The target is a PepSY domain-containing protein from Hyphomicrobium. The binding site spans a helical face with its adjoining loops, and a neighbouring strand of alternating hydrophobic and acidic residues.

Target sequence: MHRLHRRCTFAAALFAMLAGGFAHADDVGPETAKRLLSEGRIKPLSEILDAVRSQVAGEMLEVELELEKTGYVYELKLLRPDGKVQEIEADAASGKILKIEDDD

Starting binder, a 121-residue nanobody (VHH): EVQLVESGGGLVQPGGSLRLSCAASGRTSSLWAVGWFRQAPGKGRELVASIITFDDFTYYPDSVEGRFTISRDNAKRMVYLQMNSLRAEDTAVYYCAANEGWLSLRKVDYWGQGTQVTVSS

Here is the predicted structure of the unmutated complex.
Amino acid sequence: MHRLHRRCTFAAALFAMLAGGFAHADDVGPETAKRLLSEGRIKPLSEILDAVRSQVAGEMLEVELELEKTGYVYELKLLRPDGKVQEIEADAASGKILKIEDDD
Amino acid sequence: EVQLVESGGGLVQPGGSLRLSCAASGRTSSLWAVGWFRQAPGKGRELVASIITFDDFTYYPDSVEGRFTISRDNAKRMVYLQMNSLRAEDTAVYYCAANEGWLSLRKVDYWGQGTQVTVSS
């Protein structure tokens, strides 16, 4: 219960996952996110949103933190004033915006 | 299993202040987000403040921004809502809410019982 589970489903090696292997693009649990932040491996959500708000107006609907092949990624959904949803991906380690897409 | 218990509601004059408290117990380390909703008579519940547990990021809708502040005391497992510059339209039952599945309170997994806030004009 104290440990966050990431469901990492690479068939190849449980052993490699213990050595810091990469996982499927799955959600990260809250305790893992807290640890990553304290270790400086991701930036806080506030920094990501500051960068996003300089480019996109909107109300935050959803945020996820996922582990992808390239590293940790924040995925955000923003509700624009026109009622459309915009999806944003940001590299969690660097804070760089990777994609901004309409979610039609 | 998480239990949420609110306190601190009451009667207050317009322009006044009130602080709500939410005591959380159980498996609180699994929570992504905690926050406050309110429900005025004859209306649905609306979010008024949320805080993300891993980095303490806060969110407020425009109707309360600048007047309400959410905060946490992790050692005491408490969440607070400081309400300033209260108006008659802030009259509602206020609910503490928490979520295990998402970084937002668009879905709520746990609700408290609610505490009444009345702003008399």

All structures and binding outcomes here are computed, not measured. Numbering is sequential along each chain and follows no antibody scheme. Each candidate adds substitutions to the template, the best binder so far, and is compared with it.

## Candidate 1

The Ile52→Phe + Phe54→Ser variant's predicted affinity for the target is roughly maintained. In CDR2, Phe52 rests against target Leu45 and Val63, whereas isoleucine only grazed Leu45. Ser54 gives up the ring's packing on target Ala33, Lys34, Leu37 and Tyr74, and the pose shifts. Gain and loss may cancel. The template is unchanged.

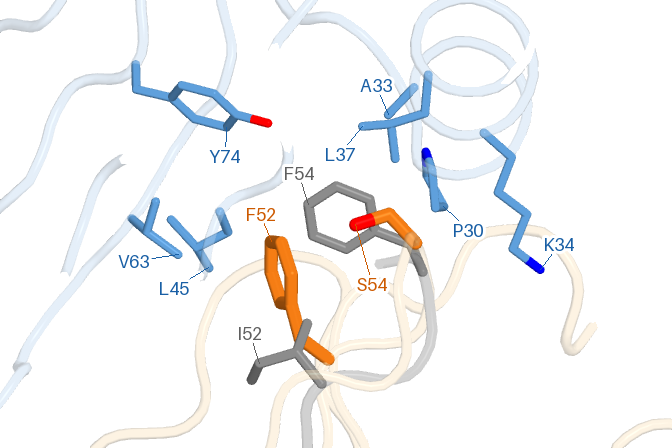
Ile52→Phe + Phe54→Ser near target Ala33, Leu37, Leu45 and Val63, with old side chains gray, new ones orange and target residues blue. Each close-up shows one of several predicted models, with close polar atoms joined by dashes; some don't hold up in repeat predictions, and the text doesn't count them.

## Candidate 2

When it comes to Arg27→Phe, modelled binding stays about where it was. Neither side chain makes lasting contact with the target from this CDR1 position, which probably explains the indifference. Arg27 stays.

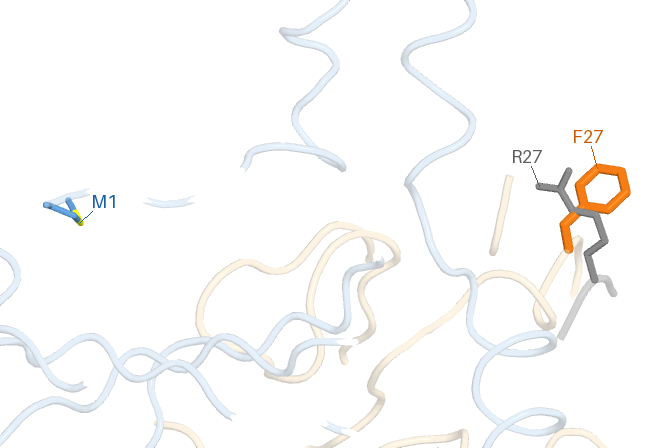
Arg27→Phe, with target Met1.

## Candidate 3

Provided Phe57→Glu is present, the binder's hold is predicted to loosen. The CDR2 phenylalanine lies against target Leu45, Ser46 and Leu49, while the variant cannot be placed reliably. A carboxylate is presumably costly to bury against these leucines. Phe57 stays.

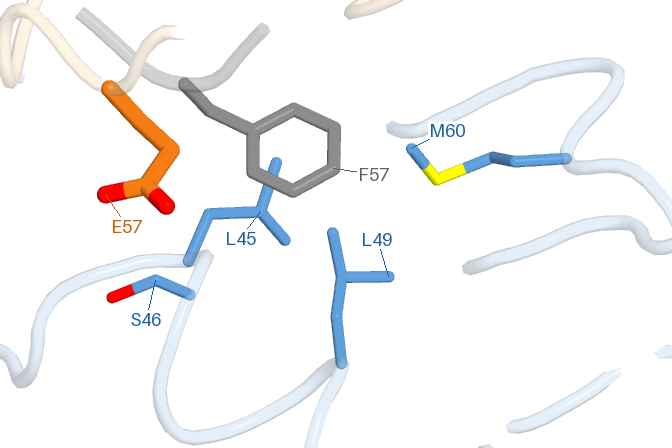
Phe57→Glu, with target Leu45, Ser46 and Leu49.

## Candidate 4

If the binder takes on Ser29→His + Trp102→Leu, its computed engagement is enhanced. In CDR1, serine only brushed target Pro30 and Glu31, whereas the larger histidine packs against Glu31. In CDR3, leucine trades tryptophan's packing on target Glu64 for light contact with Val63 and Glu64. Neither substitution can be credited alone, and both enter the template.

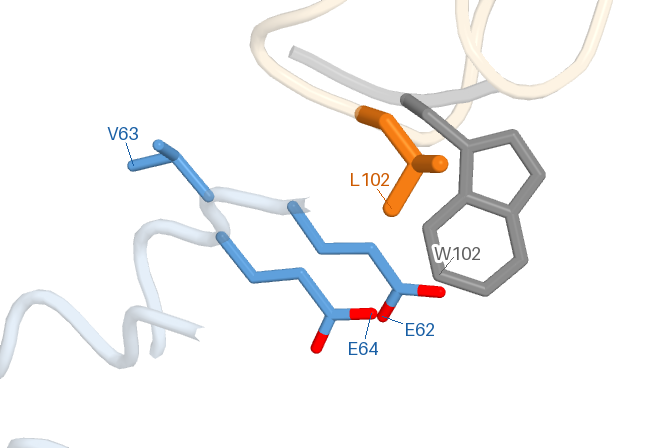
Trp102→Leu, with target Glu62, Val63 and Glu64.

## Candidate 5

Following Phe57→Tyr + Ser104→Phe, the binder is expected to bind more tightly. Tyr57 preserves the aromatic contact with target Ser46 and Leu49. In CDR3, Ser104 skimmed target Leu61, while phenylalanine lightly reaches the hydrophobic Leu45, Met60 and Val63. Binder Leu102 settles onto target Val63, as binder Leu103 loses its backbone hydrogen bond there and its packing on Val63 and Glu64. The contributions cannot be separated, and both substitutions are carried forward.

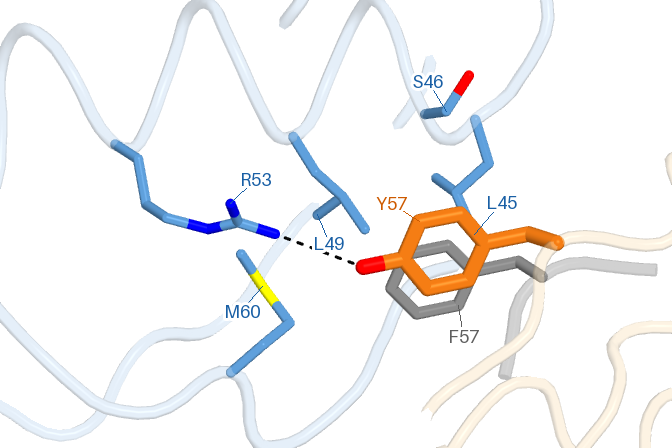
Phe57→Tyr, with target Leu45, Ser46 and Leu49.

## Candidate 6

The Gly101→Tyr variant's predicted affinity increases. Neither residue contacts the target consistently, and binder Arg106 loses its salt bridge to target Glu59 and its packing on Leu61, so the contacts do not explain the gain. Replacing a flexible glycine might steady CDR3. Tyr101 joins the template.

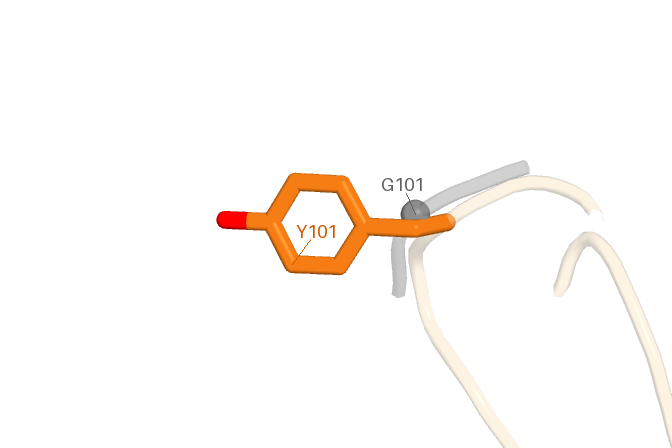
Gly101→Tyr, with no target residue close enough to draw.

## Candidate 7

With Ile52→Val, modelled binding gets better. Valine is one methylene smaller, yet both side chains only graze target Leu45, and the contacts reveal no cause. Val52 is adopted.

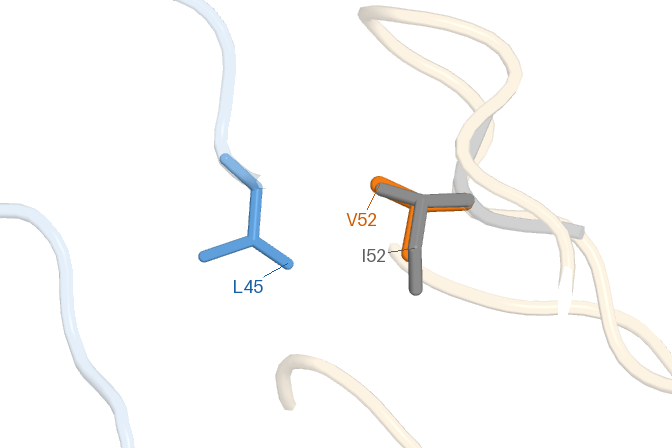
Ile52→Val, with target Leu45.

## Candidate 8

Provided Phe54→Lys + Lys107→Val is present, the predicted hold loosens greatly. Phe54 covered target Ala33, Lys34 and Leu37, CDR3 Lys107 had no regular partner, and the variant yields no dependable complex. Since serine at 54 was tolerated alongside Phe52, a positive charge near target Lys34 may matter more than the missing ring, although Val107 could also contribute. Both are discarded.

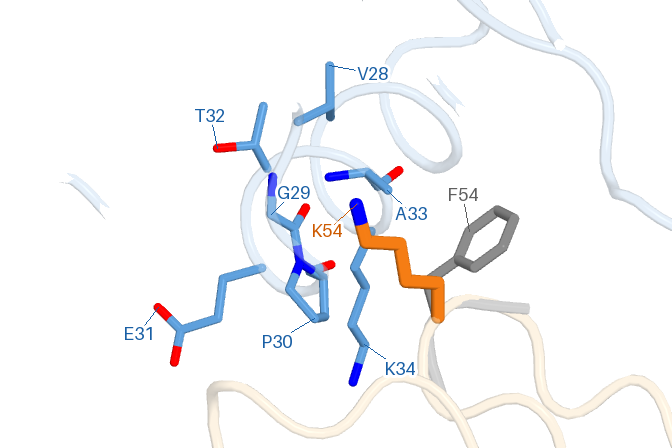
Phe54→Lys, with the variant laid onto the earlier pose near target Pro30, Ala33 and Lys34.

## Candidate 9

If the binder takes on Leu31→Phe, its engagement is predicted to be impaired. Both CDR1 side chains just touch target Pro30, but the pose moves. Binder Leu103 regains its backbone hydrogen bond with target Val63, while binder Asp55 and Leu105 lose their packing on target Pro44 and Met60, respectively. Leucine may simply fit the loop better, and it is retained.

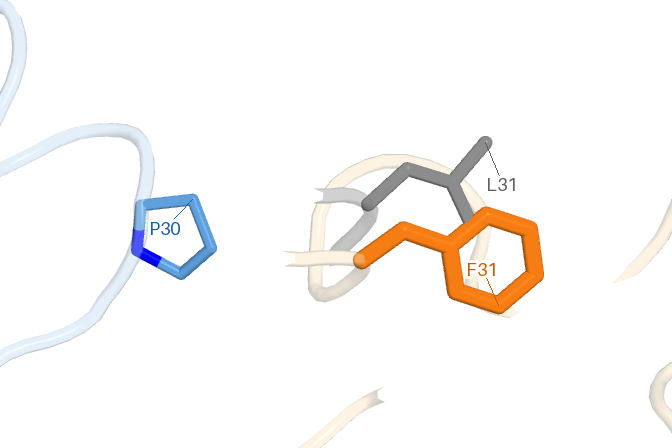
Leu31→Phe, with target Pro30.

## Candidate 10

Following Arg106→His, the binder is expected to bind less tightly. In the current template, this CDR3 arginine lies against target Glu62 and forms a salt bridge with it. Histidine instead packs against target Leu61 and hydrogen-bonds to its backbone, in an altered pose. Shorter and mostly neutral, it apparently cannot make up for the lost charge pair. Arg106 stays.

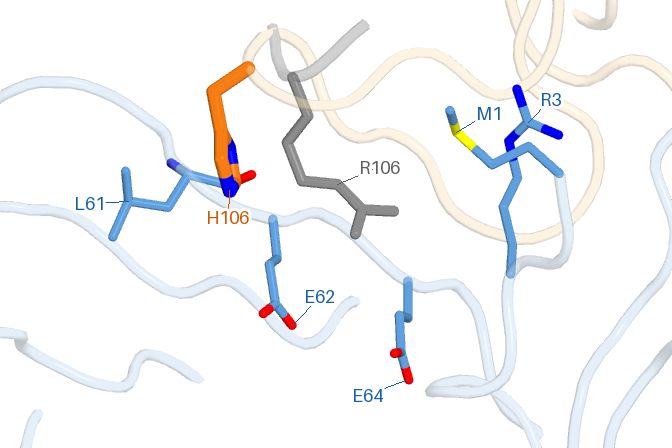
Arg106→His, with target Leu61, Glu62 and Glu64.

## Candidate 11

The Leu31→Arg variant's predicted affinity decreases sharply. No trustworthy pose emerges, although leucine made only slight contact with target Pro30. As with phenylalanine, a larger side chain may disturb CDR1, here with the added burden of a charge. The template is unchanged.

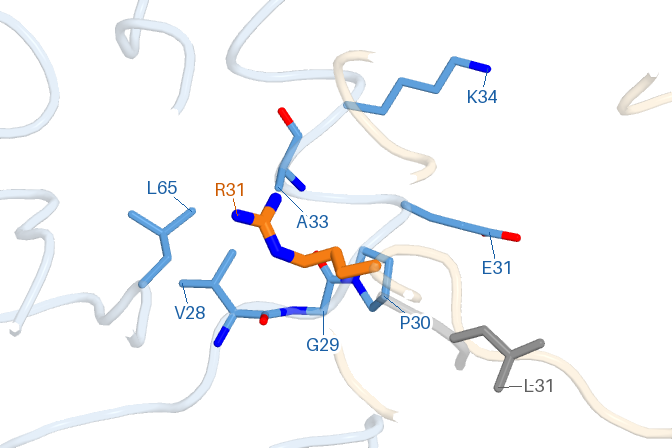
Leu31→Arg, with the variant laid onto the earlier pose near target Pro30, Glu31 and Ala33.

## Candidate 12

When it comes to Asp55→Ser, modelled binding gets much worse. The CDR2 aspartate sits against target Pro44 and hydrogen-bonds to the Leu45 backbone, whereas serine only brushes Leu37. The binder shifts, and its Trp32 leaves target Leu65. The carboxylate probably anchors the loop in a way that a short hydroxyl cannot. Asp55 stays.

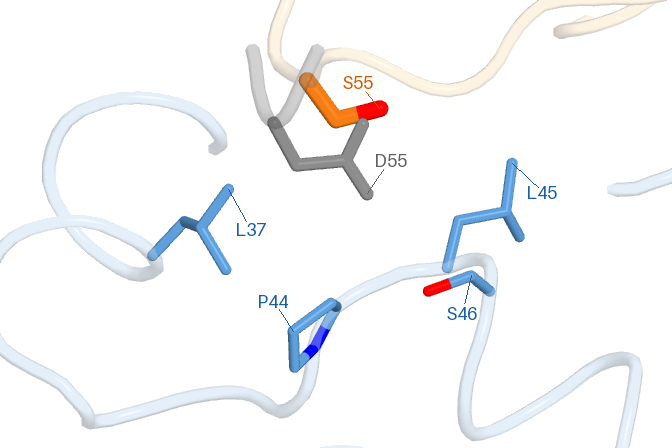
Asp55→Ser, with target Leu37, Pro44 and Leu45.

## Candidate 13

Provided Leu31→Ser + Tyr57→Trp is present, the computed hold loosens. Ser31 still grazes target Pro30, and Trp57 still covers Ser46 and Leu49. Elsewhere, binder Leu103 and Arg106 lose their packing on target Leu45 and Glu62, respectively. The cause could be the smaller residue at 31, the bulkier ring at 57, or both. Neither is kept.

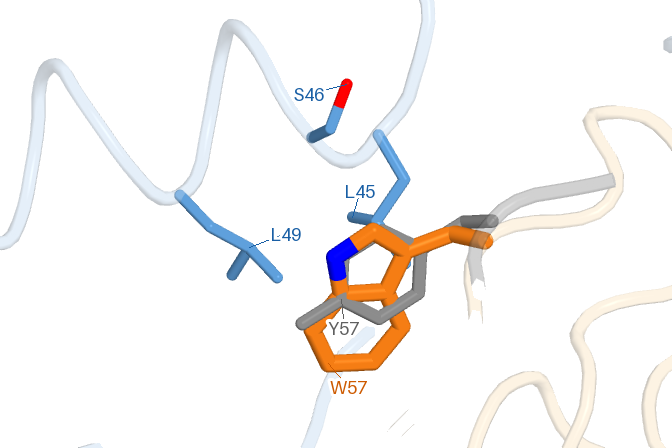
Tyr57→Trp, with target Leu45, Ser46 and Leu49.

## Candidate 14

If the binder takes on Leu102→Tyr + Arg106→Asp, its modelled engagement is impaired. Leu102 packed against target Val63 and Glu64, while tyrosine meets Glu62 and Glu64 in a shifted pose. Asp106 replaces the salt bridge to target Glu62 with a like charge nearby. Repulsion is a plausible cause, consistent with histidine also faring worse than arginine, but Tyr102 is not tested alone. Both are dropped.

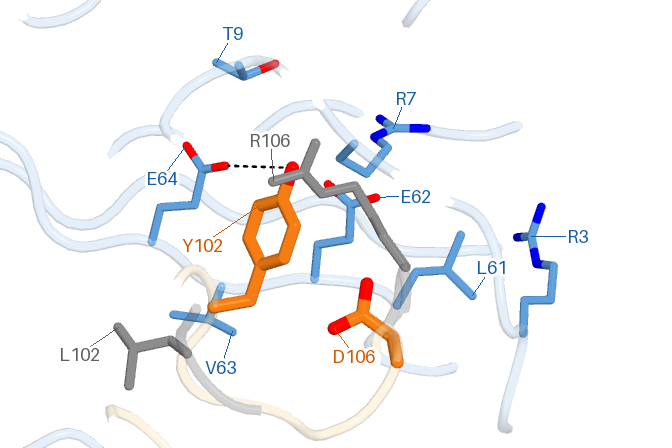
Leu102→Tyr + Arg106→Asp, with the old binder laid onto the new pose near target Glu62, Val63 and Glu64.

## Candidate 15

Following Asp55→Arg, the binder is expected to bind far less tightly. Aspartate held target Pro44 and the Leu45 backbone, and the variant finds no convincing placement. Arginine's long, positive side chain cannot stand in as a hydrogen-bond acceptor, which, together with the serine result, suggests a specific need for the carboxylate. Asp55 remains.

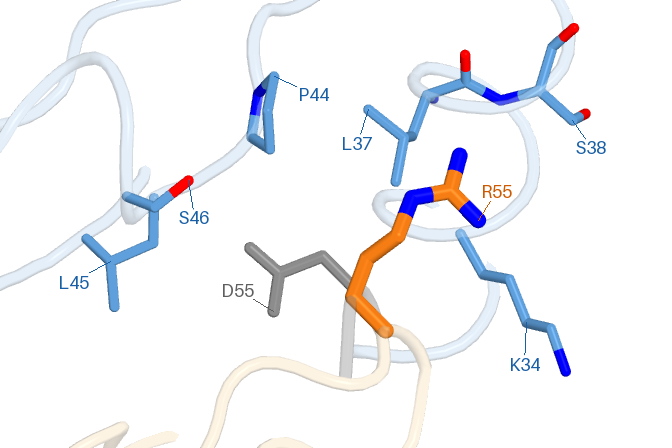
Asp55→Arg, with the variant laid onto the earlier pose near target Lys34, Pro44 and Leu45.

## Candidate 16

The Leu105→Gly variant's predicted affinity decreases. This CDR3 leucine lies along target Met60, Leu61 and Glu62, whereas glycine only skims Leu61. Binder Leu103 moves from target Leu45 to Met60 and Val63, and binder Arg106 stops packing on target Glu62. Lost nonpolar surface and a more flexible loop probably both contribute. Leu105 stays.

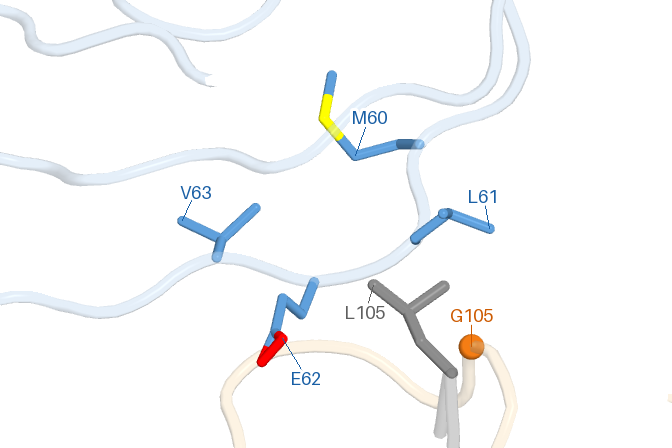
Leu105→Gly, with target Met60, Leu61 and Glu62.

## Final design

The best design is candidate 7, carrying Ser29→His + Ile52→Val + Phe57→Tyr + Gly101→Tyr + Trp102→Leu + Ser104→Phe. It is predicted to bind far better than the starting nanobody, with a confidently modelled interface.

Final sequence: EVQLVESGGGLVQPGGSLRLSCAASGRTHSLWAVGWFRQAPGKGRELVASIVTFDDYTYYPDSVEGRFTISRDNAKRMVYLQMNSLRAEDTAVYYCAANEYLLFLRKVDYWGQGTQVTVSS

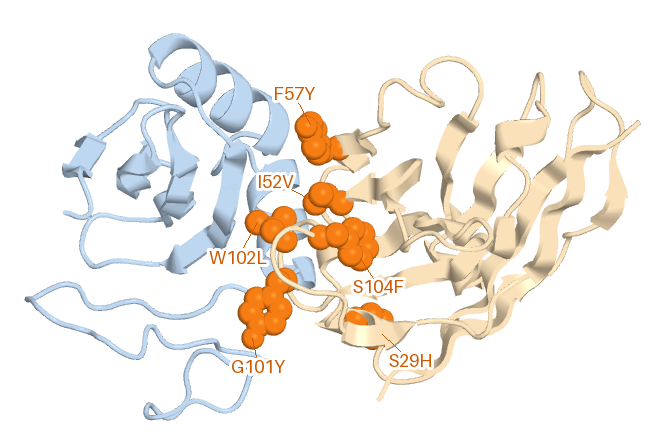
The whole final complex, with the target pale blue, the binder pale orange and side chains that differ from the start as orange spheres.

On the helical side, the predictions favor binder Asp55 bonded to the target Leu45 backbone, flanked by aromatic rings: Phe54 over target Ala33, Lys34 and Leu37, and Tyr57 over Ser46 and Leu49. Binder Trp32, never varied, covers target Val28 to Pro30, Ala33 and Leu65, while binder His29 meets target Glu31.

In CDR3, they favor nonpolar packing beside a positive charge. Binder Leu102 lies on target Val63 and Glu64, binder Leu103 on target Leu45, and binder Leu105 along target Met60 to Glu62, with binder Arg106 paired to target Glu62. Binder Leu31, Val52 and Tyr101 are preferred despite little or no direct contact.

The predictions argue against replacing binder Asp55 or Arg106, enlarging Leu31, removing the Leu105 side chain, or placing an acid at 57. Lysine at 54 is also suspect, though it is tested only as part of a pair.